# Designing a nanobody against a DUF6898 domain-containing protein

The surface this nanobody covers is made of a helix, neighbouring strands and a loop arginine. It belongs to a DUF6898 domain-containing protein from Rhodospirillaceae. All structures and binding changes described here are computed, and none is measured.

Target sequence: MSRHPGYSPTGRQVLFEFVYQGAYVKVSAIDPETGTEVSIVGDPTRGREALKWVAANKLAYVLKRGGAKGGGATR

Starting nanobody: QVQLVESGGGLVQAGGSLRLSCGASGTISSLIIMGWYRQASGKQRELVASILGGFNTEYADSVKGRFTISRDNAKNTVYLQMNSLKPEDTAVYYCKAEVLRGDWIYAYWGQGTQVTVSS

The predicted pose of the binder on its target:
């Protein structure tokens, strides 16, 4: 698996991982500053930019709630 | 559960303009992406435009410079301004909403509205 740099809706740098699982793709968004990681599952044919946007949106929501935790984000 | 209601389709002369509207209702708290797709007779449904958030938009190459998607988040409504219409734009236009529920993206579709461009 490899992580790809990108930007969240707030302009903050975010790392993305894509795992294709047949009919589904799991997209993880990782905040490198806090190590916070979230995931979403979508249609593998939708397009990577749309999938990244949804994952980044979920990450931004989680970070805003103050649920961020350090560590663990390198996998 | 999301309901999409389209309006603004119709018959128009080539070179003319139409504005499509699509209002979303129901369980819309996780509504992330809205967009427009079209399907011409005998063809596959294709993306026309989508709006991912703020000013982040996608357009089919065939409509760039002629069509503009916009969104009113307070009304959960997406618009498609279609200018310089051509007979090749004739199709049923469908509104699509994508929502995140838990970890999963779900897609909802409107019923479609016919756009016919006469030469």
């Amino acid at each position: 698996m490899s992580r790809h740099p990108g930007y969240s809706p707030t302009g903050r740098q975010v790392l993305f991982e894509f795992v294709y699982q047949g009919a589904y793709v799991k997209v993880s968004a990782i905040d490198p500053e806090t190590g916070t990681e979230v995931s979403i599952v979508g249609d593998p044919t939708r397009g990577r930019e749309a999938l990244k946007w949804v994952a980044a949106n979920k990450l931004a929501y989680v970070l805003k709630r103050g649920g961020a935790k350090g560590g663990g984000a390198t996998r | 559960q999301v309901q999409l209601v389209e309006s603004g389709g119709g018959l128009v002369q080539a070179g003319g303009s139409l504005r499509l509207s699509c209002g979303a209702s129901g369980t819309i708290s996780s509504l992330i992406i809205m967009g427009w797709y079209r399907q011409a007779s005998g063809k596959q449904r294709e993306l026309v435009a989508s709006i991912l958030g703020g000013f982040n938009t996608e357009y089919a190459d065939s409509v760039k410079g002629r069509f503009t998607i916009s969104r009113d988040n307070a009304k959960n409504t997406v618009y498609l301004q279609m200018n310089s219409l051509k007979p090749e734009d004739t199709a049923v236009y469908y509104c699509k909403a994508e929502v995140l529920r838990g970890d999963w993206i779900y897609a909802y579709w409107g019923q479609g509205t016919q756009v016919t461009v006469s030469s």

Residues are numbered sequentially along each chain, without an antibody numbering scheme. On the target, the helix presents A50, W53, V54, N57 and K58, the strands present Y24, I40, V41 and G42, and the loop presents R46. The binder's CDR1 and CDR2 loops meet the helix, CDR3 spans helix and strands, and binder E58 and E98 form salt bridges with target R46.

Each round makes replacements in the parent sequence, meaning the best design so far, and is judged against it.

1. Is complex formation with the target favoured or disfavoured by L31->I? Result: Strongly disfavoured, in the prediction. Binder L31, in CDR1, has no consistent contact with the target, and the variant cannot be placed reliably. Isoleucine branches closer to the backbone than leucine and might alter this loop's shape, but the contacts do not explain the loss. The parent sequence stays.

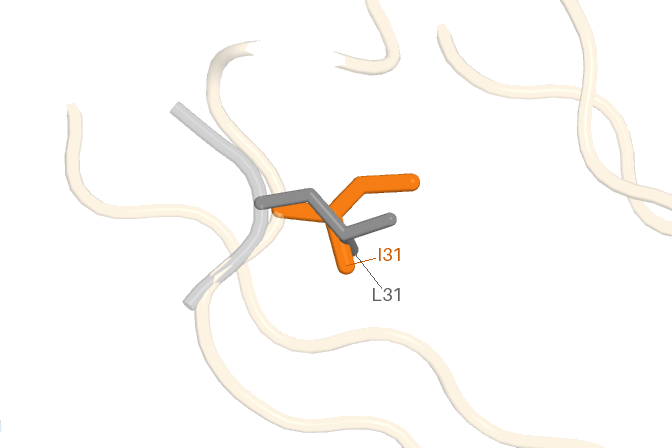
L31->I is shown with the old side chain gray and the new one orange, while target residues, blue in close-ups, are too distant to be drawn. Dashes in these pictures mark polar contacts in a single prediction; a bond that most other predictions lack is treated as absent in the text.

2. Which better describes the variant with N56->L, L100->Q and W104->F: a stronger binder than the parent sequence, or a weaker one? Result: A far weaker one, as computed, and it is dropped. In the parent, binder L100 rests against target I40, V54 and K58, binder W104 covers target Y24 and V41, and binder N56 grazes target W53. A polar glutamine may suit the greasy site of L100 poorly, but the variant's position is uncertain and no replacement can be singled out.

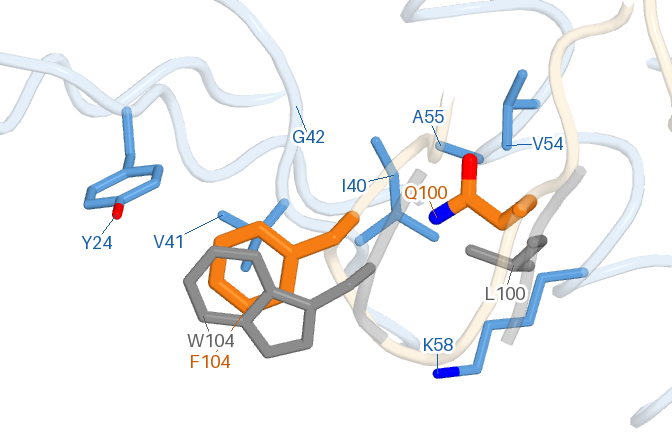
L100->Q and W104->F are laid onto the parent's pose, near target Y24, I40, V41, V54 and K58.

3. If the variant with I32->V, D103->Y and I105->F were made, would it lose grip on the target? Result: Yes, its predicted grip loosens greatly. In the parent, binder D103 and I105 both form backbone-to-backbone hydrogen bonds with target V41. D103 also pairs with target K58, I105 fits against target I40, G42 and V54, and binder I32 touches that same valine. Two new aromatic rings could disturb this close pairing, though no dependable complex emerges to show it. The variant is dropped.

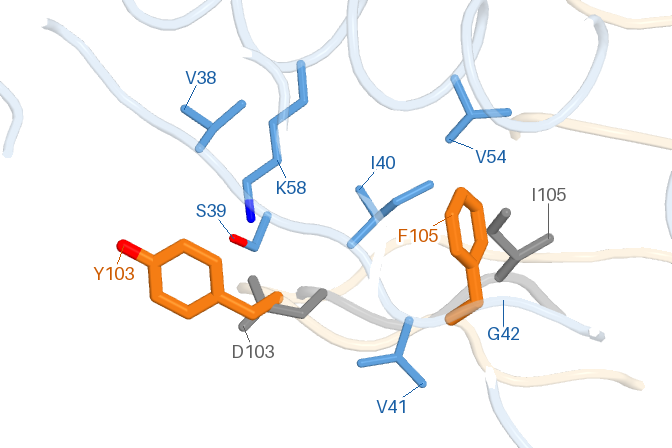
I105->F and D103->Y are shown with target I40, V41, G42, V54 and K58.

4. Following I33->V, L52->V and N56->E, how does the binder compare with the parent sequence? Result: It is predicted to bind far worse, and the parent stays. Binder I33 lies against target A50 and V54, while binder L52 lies against target A50 and W53 and has a backbone hydrogen bond to the latter. Shorter valines may cover the helix less well. The new charge at binder position 56 could also matter, and the variant's placement is too uncertain to tell.

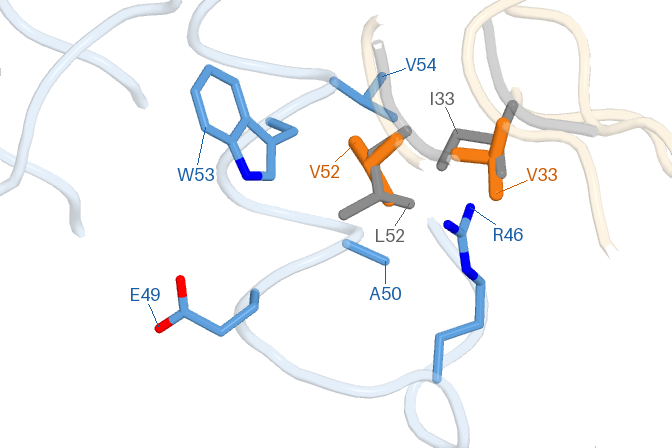
L52->V and I33->V are shown with target R46, E49, A50, W53 and V54.

5. Does G53->W favour or disfavour complex formation? Result: The model strongly disfavours it, so glycine stays. Binder G53, in CDR2, only brushes the target's W53, and the variant has no trustworthy bound arrangement. Glycine needs little room and allows unusual backbone angles, so a tryptophan may crowd the site or strain the loop.

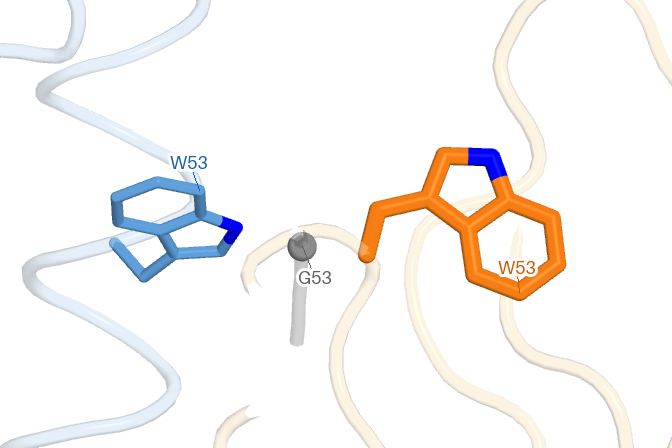
Binder G53->W is shown beside the target's own W53.

6. Is the D103->Y variant a stronger or a weaker binder than the parent sequence? Result: A far weaker one, by prediction, and it is dropped. Tyrosine cannot make the salt bridge from binder D103 to target K58, a plausible reason for the loss. With the complex unresolved, the fate of the backbone bond to target V41 is unknown. This replacement alone is enough to cause a large loss like that of round 3.

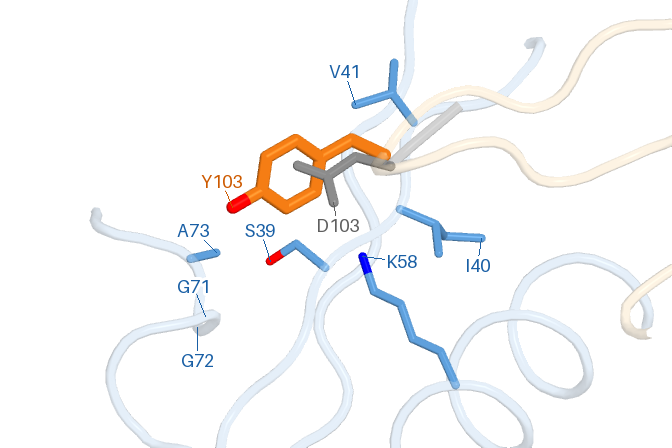
D103->Y is shown with target S39, I40, V41 and K58.

7. Would the W104->F variant lose grip on the target? Result: Yes, its modelled grip loosens, though less than with the combination in round 2. Binder W104 spreads over target Y24 and V41, and the smaller phenylalanine ring probably covers them less fully. That is an inference, since the variant cannot be positioned with confidence. Tryptophan stays.

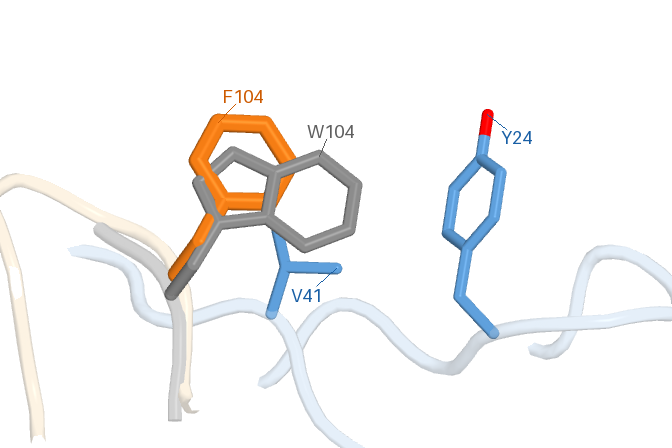
W104->F is shown with target Y24 and V41.

8. After I32->F, E58->Q and L100->F, how does binding compare with that of the parent sequence? Result: It is computed to be far worse, and the parent stays. Glutamine removes the charge that binder E58 offers target R46. The phenylalanines add bulk at binder positions 32 and 100, which both meet target V54 in the parent. Lost charge or crowding could be responsible, and no reliable structure separates them.

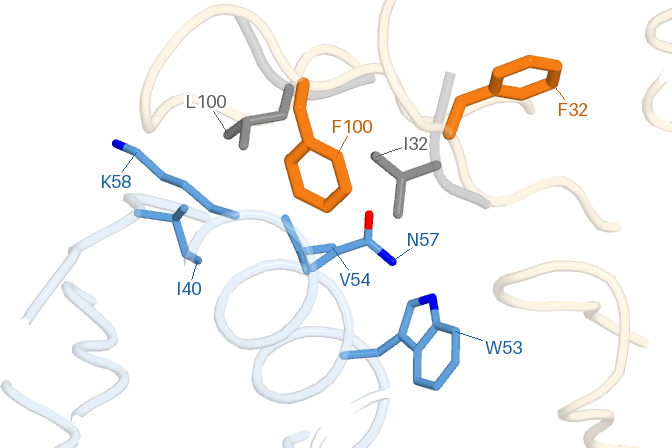
L100->F and I32->F are laid onto the parent's pose, near target I40, W53, V54, N57 and K58.

9. Is complex formation favoured or disfavoured by I32->S, L52->I and F55->I? Result: Favoured, in the prediction, and all three enter the parent sequence. Binder S32 gives up the contact with target V54. Binder I52 meets target W53, V54 and N57, without leucine's contact with A50 or its backbone hydrogen bond. Binder position 55 has no lasting contact before or after. The contacts do not readily explain the gain, and the credit belongs to the set.

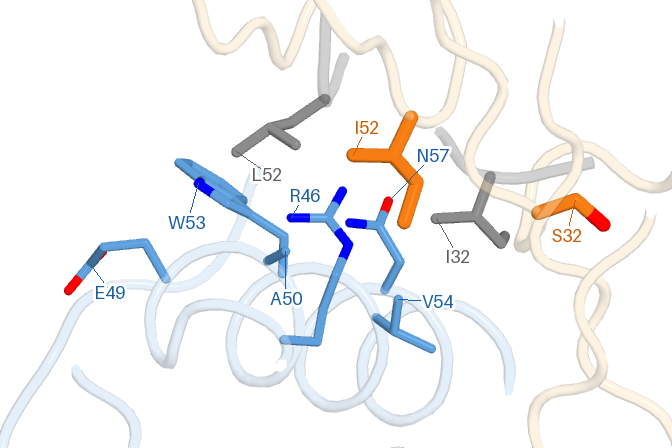
L52->I and I32->S are shown with target A50, W53, V54 and N57.

10. Which describes the variant with N56->R, E58->D and D103->N: a stronger binder or a weaker one? Result: A far weaker one, as modelled, and it is dropped. In the parent, binder N56 now leans on target W53, while binder E58 and D103 pair with target R46 and K58 respectively. The variant adds a positive charge, shortens one acid and neutralises the other. Any of these could suit a positively charged patch poorly, but its binding mode is undetermined.

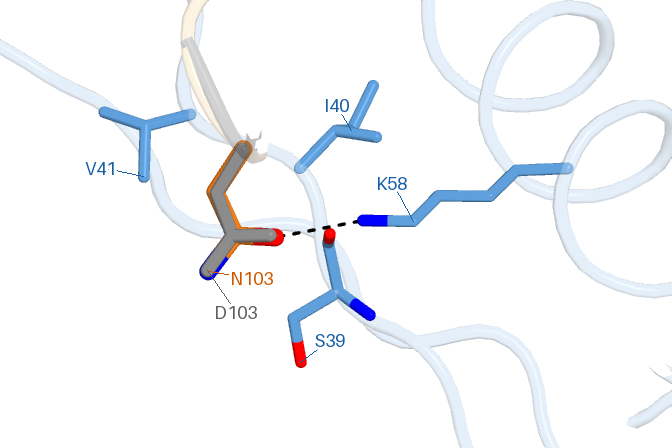
D103->N is shown with target S39, I40, V41 and K58.

11. If the I52->M variant were made, would it lose grip on the target? Result: No, its grip is expected to tighten, and it becomes the parent sequence. Binder M52 settles on target A50 and W53, where isoleucine meets W53, V54 and N57. Binder I33 gains contact with target W53 as binder N56 loses it, and binder I105 regains target I40. A flexible side chain with no branch next to the backbone may let the surrounding residues seat better.

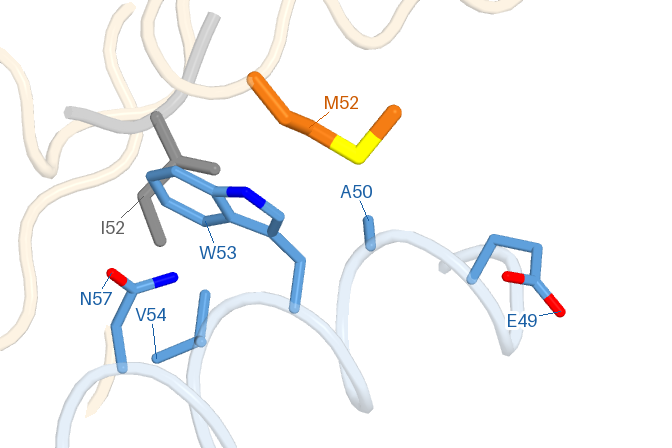
I52->M is shown with target E49, A50, W53, V54 and N57.

12. Following I33->L, how does the binder compare with the parent sequence? Result: It is predicted to bind worse, so isoleucine stays. Both side chains touch target A50, W53 and V54, and binder N56 even recovers its contact with W53. The contacts therefore do not explain the loss. Isoleucine's shape may simply fit this part of the helix more closely.

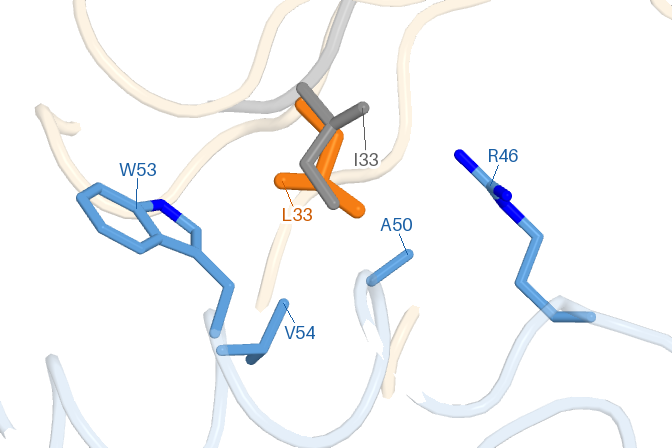
I33->L is shown with target R46, A50, W53 and V54.

13. Do L31->I, I33->L and D103->T favour or disfavour complex formation? Result: They strongly disfavour it in the computation, and the parent stays. Binder L31 by now touches target N57, but the variant's own contacts cannot be read reliably. I33->L is unfavourable alone, and threonine at binder position 103 has no charge to offer target K58, which plausibly deepens the loss.

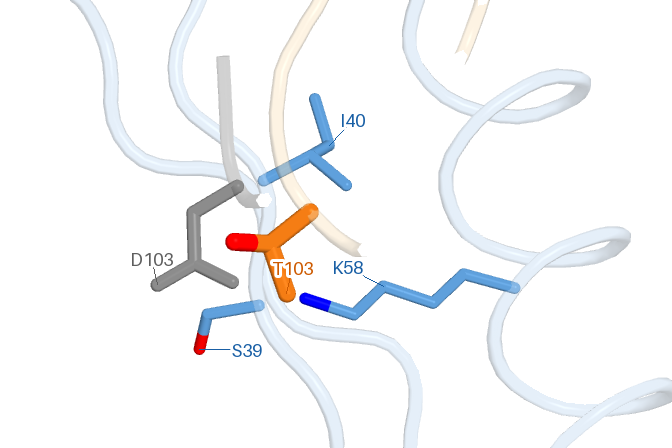
D103->T is laid onto the parent's pose, near target S39, I40 and K58.

14. Is the variant with M52->L, E58->N and D103->N a stronger or a weaker binder than the parent sequence? Result: A far weaker one, by prediction, and it is dropped. No convincing complex is found. Binder position 52 remains hydrophobic, but the neutral asparagines cannot keep the salt bridges to target R46 and K58. Lost charge is a likely cause, although this round does not isolate it.

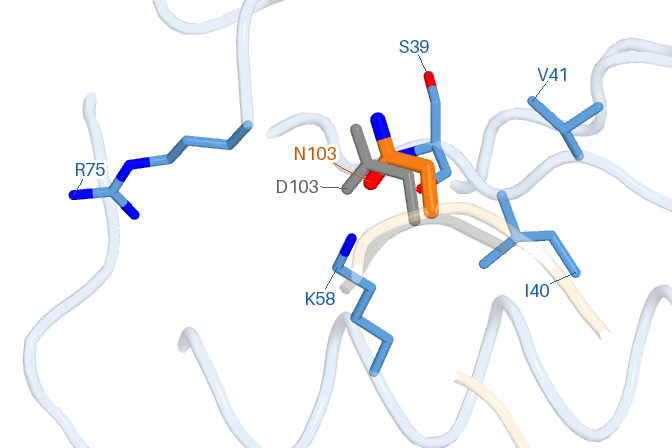
D103->N is shown with target S39, I40, V41, K58 and R75.

15. Would the S30->D variant lose grip on the target? Result: No, its modelled grip stays about the same, and the parent sequence is kept. Binder S30, in CDR1, only skims target W53, and aspartate finds no stable partner. An extra negative charge seems to bring little when it pairs with nothing.

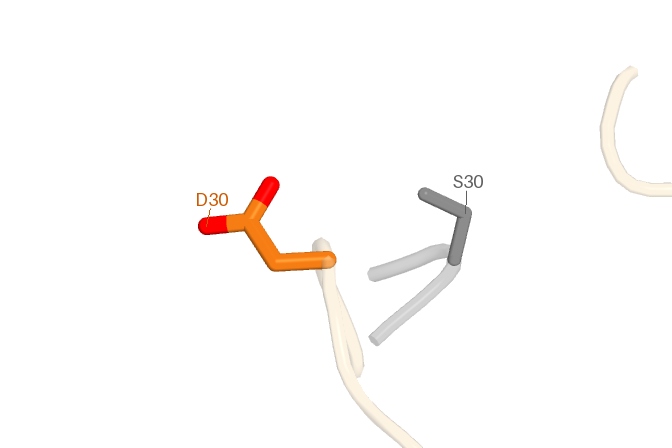
S30->D is shown with the old binder laid onto the new pose and no target residue close enough to be drawn.

16. After E58->D, how does the binder compare with the parent sequence? Result: It is computed to bind worse, so glutamate stays. Binder E58 forms a salt bridge with target R46, whereas D58 holds no consistent contact. Aspartate has the same charge but is one carbon shorter, which suggests that this pairing depends on reach.

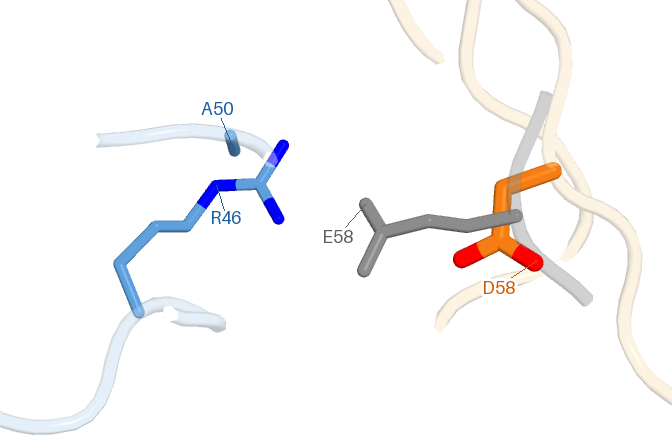
E58->D is shown with target R46 and A50.

17. Is complex formation favoured or disfavoured by M52->L? Result: Neither; predicted formation is about the same, and methionine stays. Binder L52 keeps the contact with target W53 but loses A50, and binder I105 loses target I40, at no evident cost. Leucine, like methionine, lacks a branch next to the backbone, which fits the reading of round 11. It also points to the asparagines as the likely trouble in round 14.

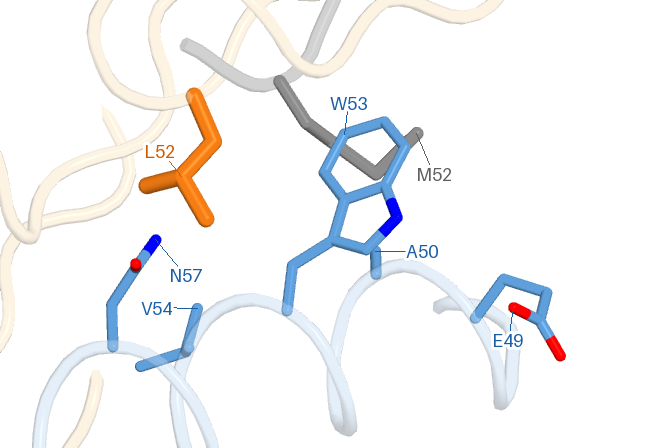
M52->L is shown with target E49, A50, W53, V54 and N57.

18. Which better describes the L31->I variant of the current parent sequence: a stronger binder or a weaker one? Result: A stronger one, as predicted, and it is carried forward. Binder L31 touches only target N57, while I31 nestles against V54, N57 and K58, and this wider hold on the helix probably explains the gain. The same replacement is strongly disfavoured in round 1, so its effect depends on the intervening changes at binder positions 32, 52 and 55, though on which of them is unknown.

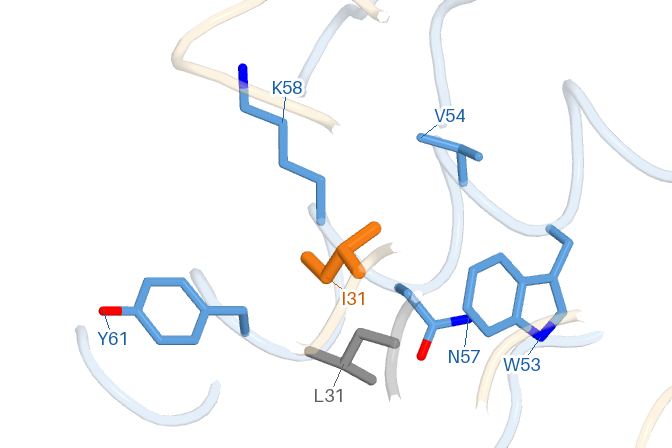
L31->I is shown with target W53, V54, N57, K58 and Y61.

The best design overall carries L31->I, I32->S, L52->M and F55->I. It is predicted to bind far better than the starting nanobody, and its interface is modelled with confidence.

Final nanobody: QVQLVESGGGLVQAGGSLRLSCGASGTISSISIMGWYRQASGKQRELVASIMGGINTEYADSVKGRFTISRDNAKNTVYLQMNSLKPEDTAVYYCKAEVLRGDWIYAYWGQGTQVTVSS

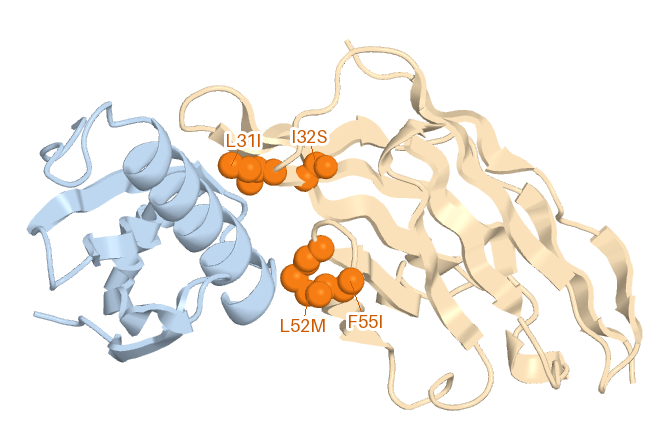
The whole final complex is shown with the target pale blue, the binder pale orange and the side chains that differ from the start as orange spheres.

What does this target want from a binder? On the helix, the predictions favour hydrophobic side chains of particular shapes. Binder I33 covers target A50, W53 and V54 and does better than leucine, while methionine or leucine at binder position 52 serves against target W53. Isoleucine at binder position 31 extends the coverage to target N57 and K58, but it helps only in the later background of S32, M52 and I55.

Along the strands, the predictions favour keeping CDR3 intact. That means aliphatic L100 and I105 against target I40 and V54, the large ring of W104 over target Y24 and V41, and backbone pairing from D103 and I105 to target V41. The evidence for L100 and I105 is less direct, since neither is replaced alone.

For the target's positive charges, the predictions favour acids that reach them: binder D103 for target K58, and binder E58, alongside the untested E98, for target R46. They argue against neutralising these acids, shortening binder E58, shrinking W104 or putting a bulky ring in place of binder G53.